User: An aspartate on one helix of my target, a DUF1795 domain-containing protein from Nonomuraea, has arginine, tyrosine and leucine side chains from a 64-residue minibinder gathered around it.

Target: MTVTVPWPNEASPGLRPFQISVPGGWTAIEPPGALIAFLGPERAGFRPNVVVFGERLPEDLPLGDVAEQVLLDLGADSILRPVAPDDPVAIREATVTVEGRGCRHLVLVAGQPDLSAGGLRTVHILLGTQLAGAPDVLPDIFSSFSCE

Starting binder: MREKIERLLRRVRRMRREAENPEEFRRYLRLLIKFLKAFVYVMGEMTDEELEELIDELEEIAEE

Here is the predicted structure of the unmutated complex.
């Protein structure tokens, strides 16, 4: 006897669709390991970018810890934390020197508790990068992120 | 780049030592590898060969 099992399902709800708005002239690509990435025009030898990941993570893993871990792995010494709560969205920011230039990183981690099953919840992770002295484009892009 | 890679590897070894259980460390490492593949691809700062070597070294740390 066999049964047909659809995916997604209650045991494995998958990832929730999302929308994001980027400036005109930005290019969308699909890097390995990511859902999608957006690259801006090259300026001063650098293309500002936003990379979007989807993960199923333990329900009790704080979203702020995830965001800070990304920045620490990029070499951040100091992480800026907003006063706002980290639920359902955590945001963190840092500046890191790369090859003599300061790069600003912004990280957003959004949890989807209604897509929880088996002790895991679905999260989206946005990682934005631009040169530290460049016009600030990341906050508007991040604020446009909308899941469902 | 080499200096940043060495700092990352030291951090990963510290995370392994400090993890409360192997599942916590494996989750961290899995996310890091996904992040590295995508971020290096987007930033273009490392050849495919260099990234492959880094990932191999990270996986070796997990097996120590």
């Amino acid at each position: 006897m066999t049964v047909t099992v659809p995916w997604p399902n209650e045991a494995s709800p998958g990832l929730r669709p999302f929308q994001i708005s980027v400036p005109g002239g930005w290019t969308a690509i699909e890097p390995p390991g990511a859902l999608i990435a957006f690259l801006g025009p090259e300026r001063a030898g650098f293309r500002p970018n936003v990379v979007v990941f989807g993960e199923r993570l333990p329900e009790d893993l704080p979203l702020g810890d995830v965001a800070e871990q990304v920045l620490l792995d990029l070499g951040a010494d100091s992480i800026l934390r907003p006063v706002a709560p980290d639920d359902p969205v955590a945001i963190r920011e840092a500046t890191v020197t790369v090859e003599g230039r300061g790069c600003r990183h912004l990280v957003l981690v959004a949890g989807q508790p209604d897509l929880s099953a088996g002790g895991l919840r679905t999260v989206h992770i946005l990682l934005g990068t631009q040169l530290a002295g460049a016009p600030d484009v990341l906050p508007d892009i991040f604020s446009s992120f909308s899941c469902e | 780049m080499r200096e940043k890679i060495e700092r990352l590897l030291r951090r990963v070894r510290r995370m392994r030592r400090e993890a409360e259980n192997p599942e916590e460390f494996r989750r961290y490492l899995r996310l890091l590898i996904k992040f590295l593949k995508a971020f290096v691809y987007v930033m273009g700062e490392m050849t495919d060969e260099e990234l492959e070597e880094l990932i191999d070294e990270l996986e070796e740390i997990a097996e120590e």

How do the two fit together?

Expert: That aspartate is the target's D73, which both of the binder's first two helices reach. The second helix also lies across the target's strands, near V51 and F53, and meets its P31 and P32 loop. All structures and binding effects here are computed, not measured.

User: What do L8T and R11F do together in the starting binder?

Expert: They bring a large predicted loss. Both sit in the first helix, where L8 rests against the target's D73, and R11 forms a salt bridge with D73, hydrogen bonds to Q69 and touches L72. The variant has no reliable modelled placement, so its contacts are unknown. Phenylalanine cannot replace the charge pairing, and threonine is less favorable in helices than leucine, so either could contribute.

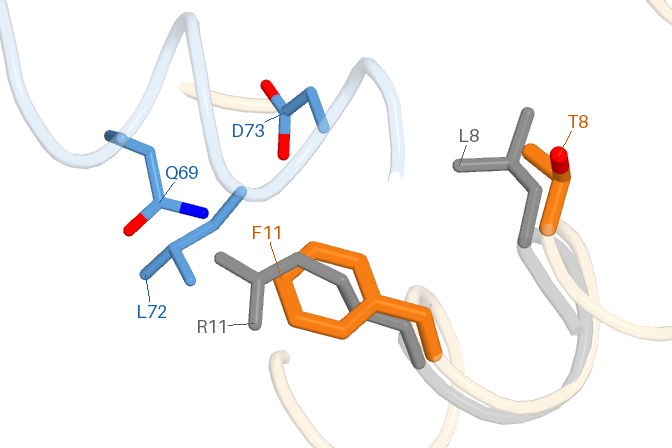
R11F and L8T near the target's Q69, L72 and D73, with old side chains gray, new ones orange and target residues blue. In every panel, a dashed line is a polar contact in that particular model; the discussion ignores those that don't recur across predictions.

User: What about L8D with F39W?

Expert: Predicted binding is far weaker, again without a dependable pose. Aspartate at position 8 could repel the target's D73. In the second helix, F39 lies against the target's L74, H105 and L127, where tryptophan may be too bulky. The two effects cannot be separated.

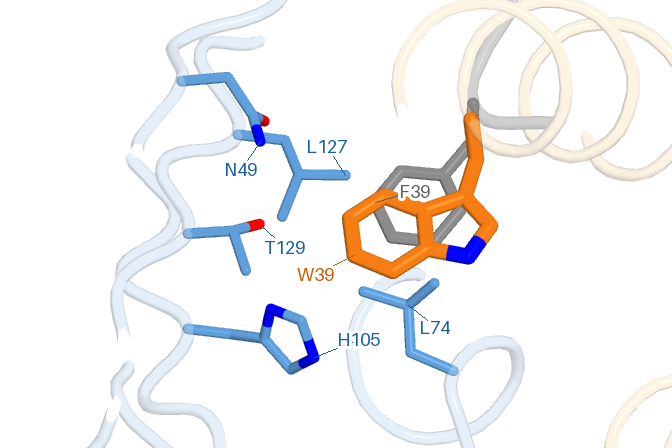
F39W beside the target's L74, H105 and L127.

User: And F39M alone?

Expert: Predicted affinity rises, making this the best design so far. Methionine keeps the contact with the target's L127 but gives up L74 and H105. Nearby, the binder's M43 gains the target's V98, while the binder's K34 no longer rests on E55. A flexible nonpolar chain may let the helix settle more comfortably than a rigid ring does.

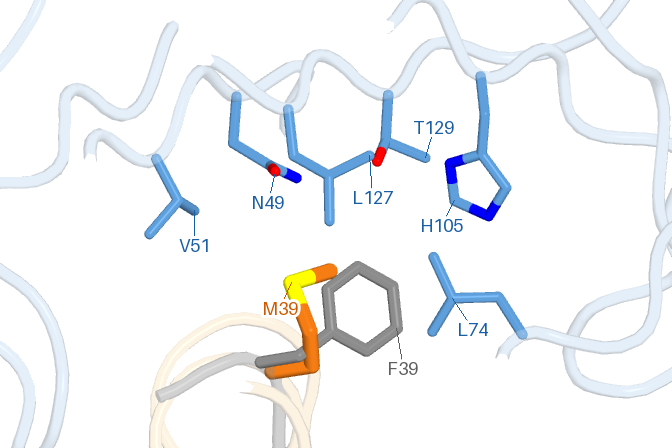
F39M with the target's V51, L74, H105 and L127.

User: With M39 in place, how do L8Y and M43F fare?

Expert: Predicted affinity falls sharply. Y8 trades leucine's packing against the target's D73 for a hydrogen bond to its backbone. F43, in the second helix, keeps the target's F46 and T129 but loses V98. The binder also loses the links from K4 to T97 and R7 to D77, and the packing of Y28 on D73. The rings may displace the helices, though neither mutation can be singled out.

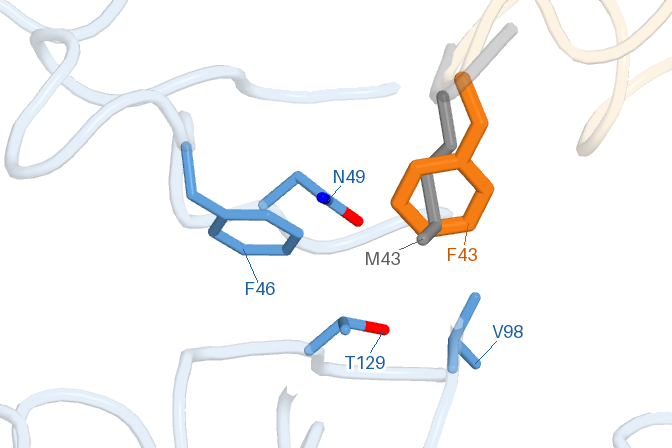
M43F near the target's F46, V98 and T129.

User: What does R7K do?

Expert: Predicted binding is essentially unchanged. Lysine preserves this first-helix salt bridge with the target's D77 and adds a hydrogen bond to the G75 backbone, while the binder's K4 loses T97 and its M43 loses V98. Either positive side chain seems adequate, and R7 stays.

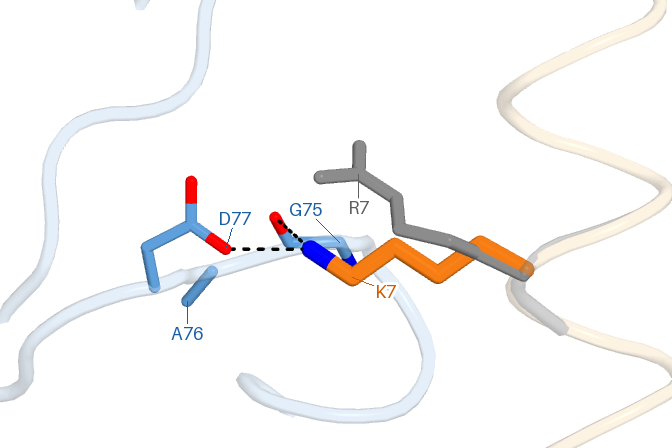
R7K by the target's G75, A76 and D77.

User: What happens with L31N and F35R?

Expert: There is a predicted gain, and both mutations join M39 in the best design so far. These second-helix positions each give up contact with the target's I125. N31 still lies against the target's E55. R35 touches F53 and V70 as phenylalanine did, and adds salt bridges to E55 and D73. Arginine plausibly suits a nonpolar patch bordered by acids, offering a hydrocarbon stem and a positive tip, but the gain belongs to the pair.

Elsewhere, the binder's R27 shifts from the target's P58 to L120, and its M39 reaches V51. Its R30 loses a salt bridge with E55, and its K34 a hydrogen bond to the G54 backbone.

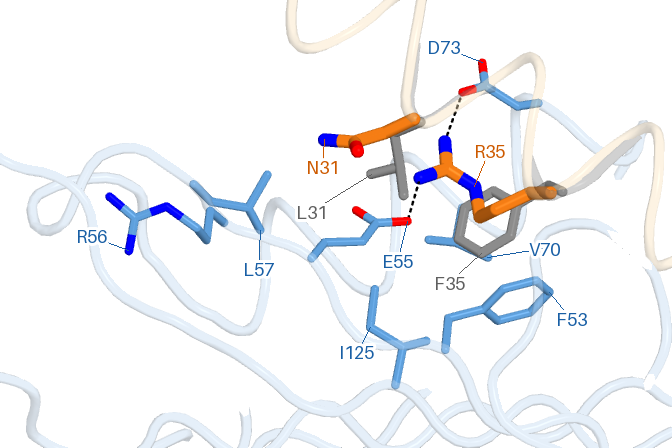
F35R and L31N among the target's F53, E55, V70, D73 and I125.

User: Building on that, what about L32M and G44A?

Expert: The variant's predicted binding is much weaker. M32 touches the target's D73 just as leucine does. G44, in the loop after the second helix, grazes the target's E99, whereas alanine makes no lasting contact. The binder's Y28 gains a hydrogen bond to Q69, but its A38 and R7 lose theirs to the P32 and G75 backbones, and its M39 leaves V51. The binder's E45 also approaches the target's like-charged E42. The loop may need glycine's backbone freedom, although L32M could equally be responsible.

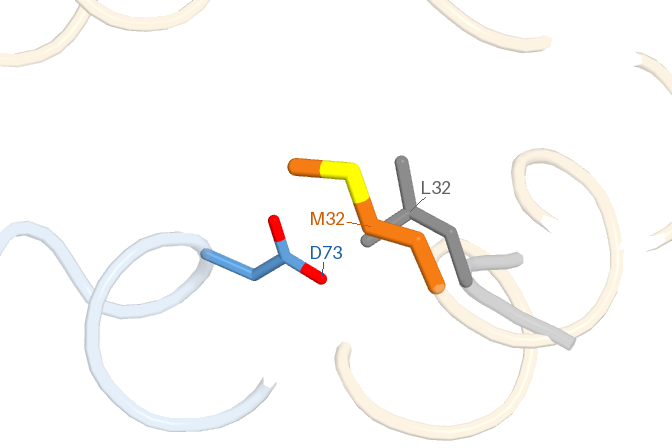
L32M next to the target's D73.

User: How does Y41E compare?

Expert: Predicted affinity holds about level. Late in the second helix, Y41 covers the target's I29, P31 and P32. Glutamate keeps the prolines and loses I29, while the binder's A38 picks up P31. The ring appears dispensable, but replacing it offers no advantage, so Y41 remains.

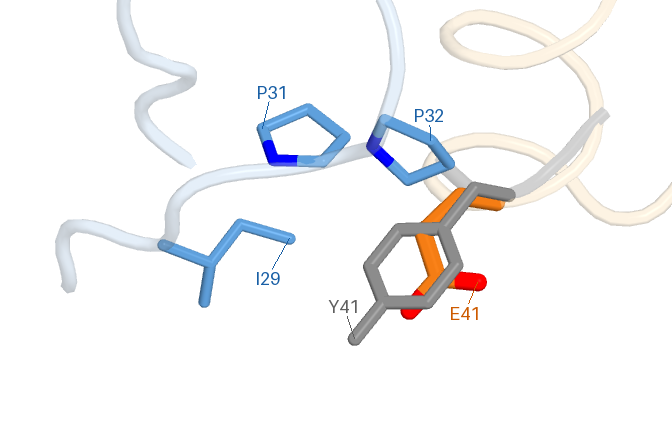
Y41E against the target's I29, P31 and P32.

User: And V42I, next door?

Expert: It makes little difference to predicted binding. Valine sits against the target's P31, N49 and V51. Isoleucine keeps these and reaches A37, but the binder's M39 loses V51, so the changes may offset each other.

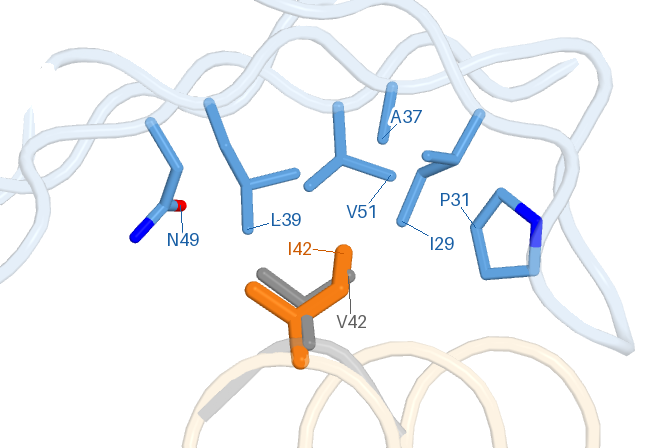
V42I among the target's P31, A37, N49 and V51.

User: What if V42I comes with D48E?

Expert: There is no clear predicted gain or loss. I42 again adds the target's A37 as the binder's M39 leaves V51. Position 48, in the third helix, has no persistent target contact with either acid, which fits the neutral result.

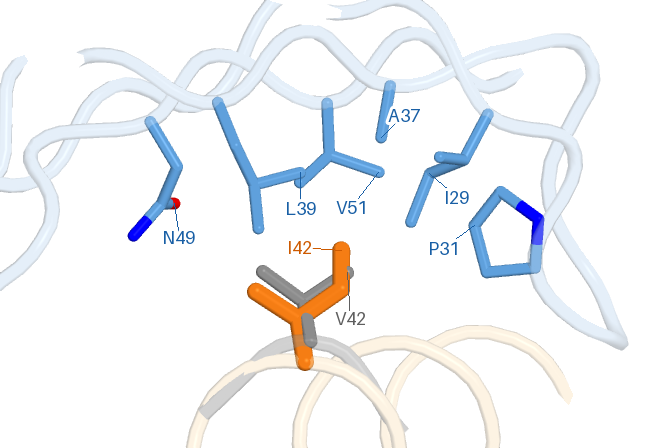
V42I with the target's P31, A37, N49 and V51.

User: And V42I with K37I?

Expert: Predicted affinity stays about the same. In the second helix, K37 only brushes the target's P32, while isoleucine rests against it. I42 now touches the target's I29, P31, A37 and N49, but not V51. The contacts shift without an evident benefit.

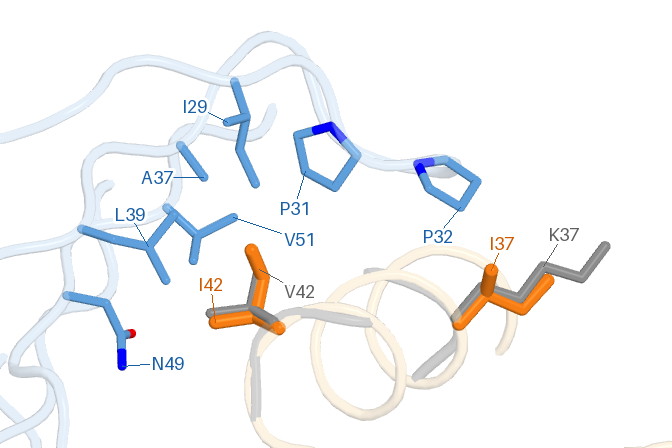
V42I and K37I near the target's I29, P31, P32, A37 and N49.

User: What does K37I do by itself?

Expert: It leaves predicted binding much as it is. Isoleucine again makes fuller contact with the target's P32, but that added nonpolar contact seems to count for little. The best design so far keeps K37 and V42.

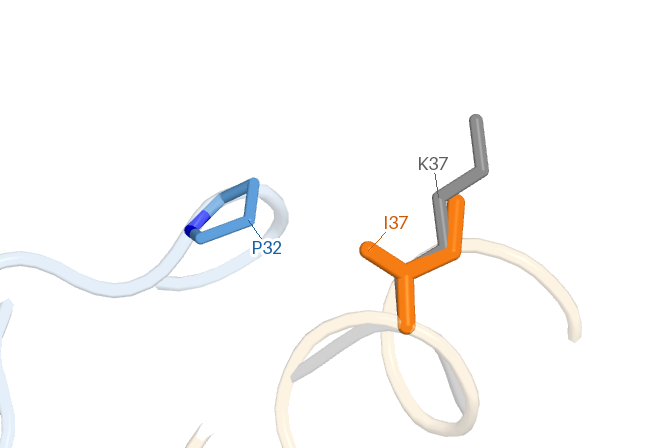
K37I beside the target's P32.

User: What about M43L?

Expert: The predicted effect is negligible. Leucine meets the same target residues as methionine, F46, V98 and T129, and the binder's M39 gains L74. This patch appears to accept either medium-sized nonpolar side chain.

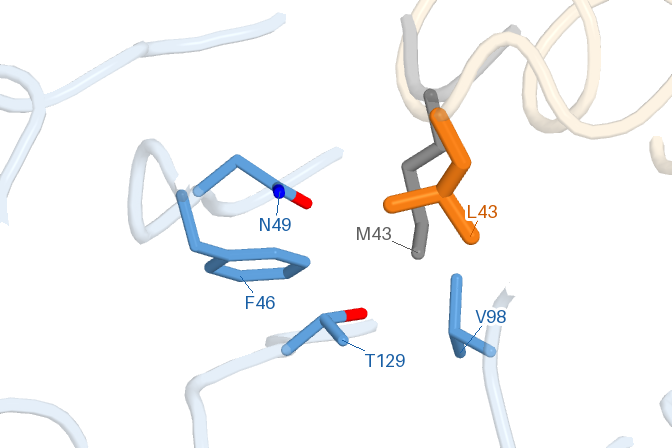
M43L against the target's F46, V98 and T129.

User: And R7K together with M43L?

Expert: Predicted affinity neither rises nor falls appreciably. K7 keeps arginine's links to the target's D77 and G75 and adds a hydrogen bond to the A76 backbone. L43 preserves methionine's contacts, and the binder's K37 settles against P32. Both mutations conserve the existing chemistry, which may explain the tie.

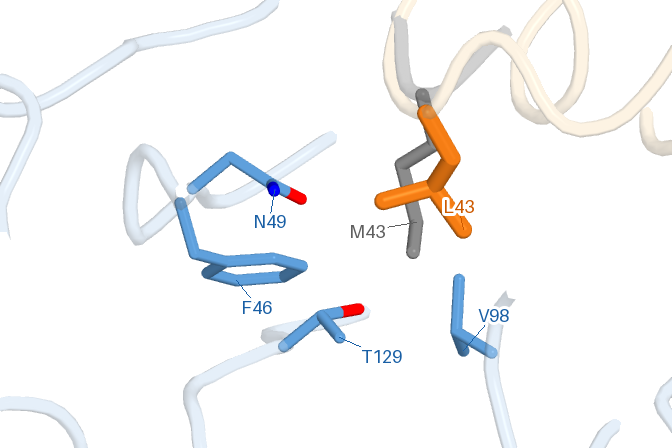
M43L near the target's F46, V98 and T129.

User: How does R7K alone do, now that N31 and R35 are present?

Expert: Predicted binding is again comparable. Lysine retains the D77 salt bridge and G75 hydrogen bond with the target, and also leans on G75. The binder's K4 exchanges its hydrogen bond to T97 for contact with L74. Arginine and lysine still look interchangeable.

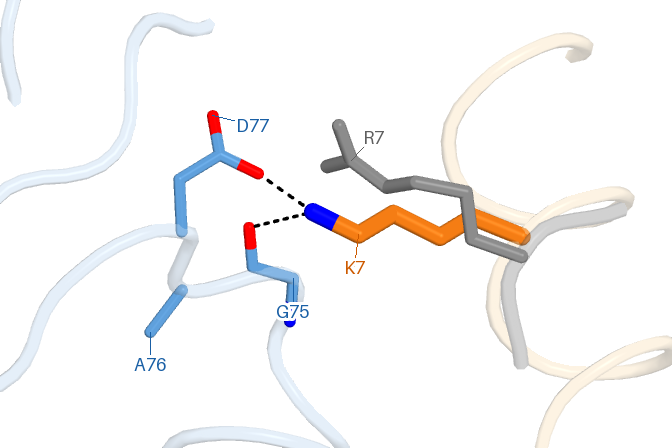
R7K alongside the target's G75, A76 and D77.

User: What does E24N do?

Expert: Predicted affinity is effectively unchanged. Early in the second helix, both side chains touch the target's P58, so the negative charge appears unimportant. E24 stays.

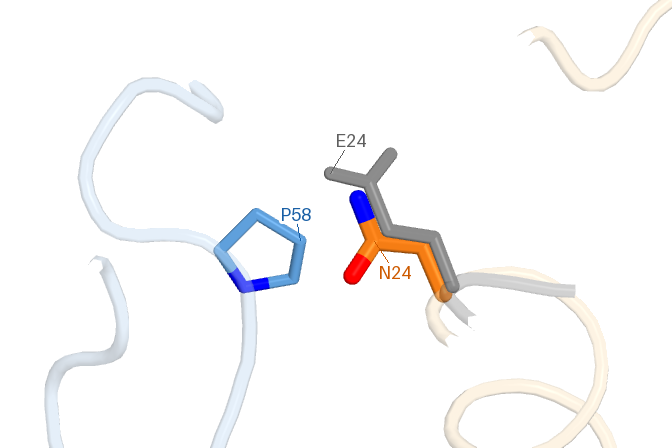
E24N next to the target's P58.

User: Which design is best overall, and what does this target want?

Expert: The best carries L31N, F35R and F39M, with far stronger predicted binding than the start and a confidently modelled interface.

Final binder: MREKIERLLRRVRRMRREAENPEEFRRYLRNLIKRLKAMVYVMGEMTDEELEELIDELEEIAEE

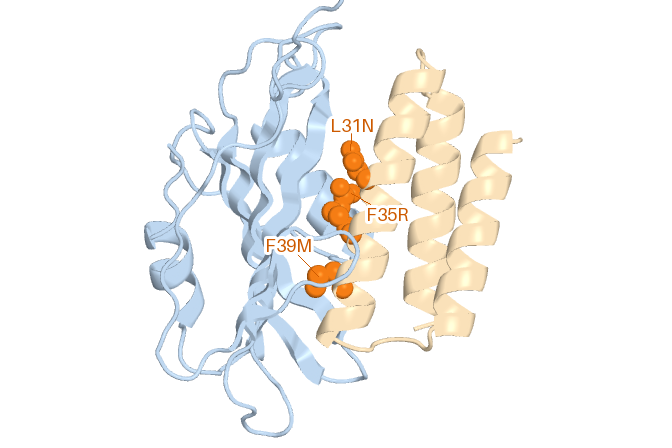
The final complex, with the target pale blue, the binder pale orange and side chains that differ from the start as orange spheres.

The predictions favor a binder that surrounds the target's D73, using R11 and R35 for salt bridges, Y28 for a hydrogen bond, and L8 and L32 for packing. R35, supported only in combination with N31, also pairs with the target's E55 and covers F53 and V70. Binder position 7 can use arginine or lysine opposite the target's D77.

Along the target's strands, they favor moderately sized nonpolar side chains: methionine over phenylalanine at binder position 39, valine or isoleucine at 42, and methionine or leucine at 43. The binder's A38 holds a backbone hydrogen bond to the target's P32. Binder positions 24, 37, 41 and 48 tolerate the replacements tried, without predicted gain.

They argue against replacing the binder's L8, against L32M with G44A, and against R11F, F39W or M43F in the combinations tried. Each large predicted loss involves paired mutations, so these cautions are firmer for the pairs than for any single residue.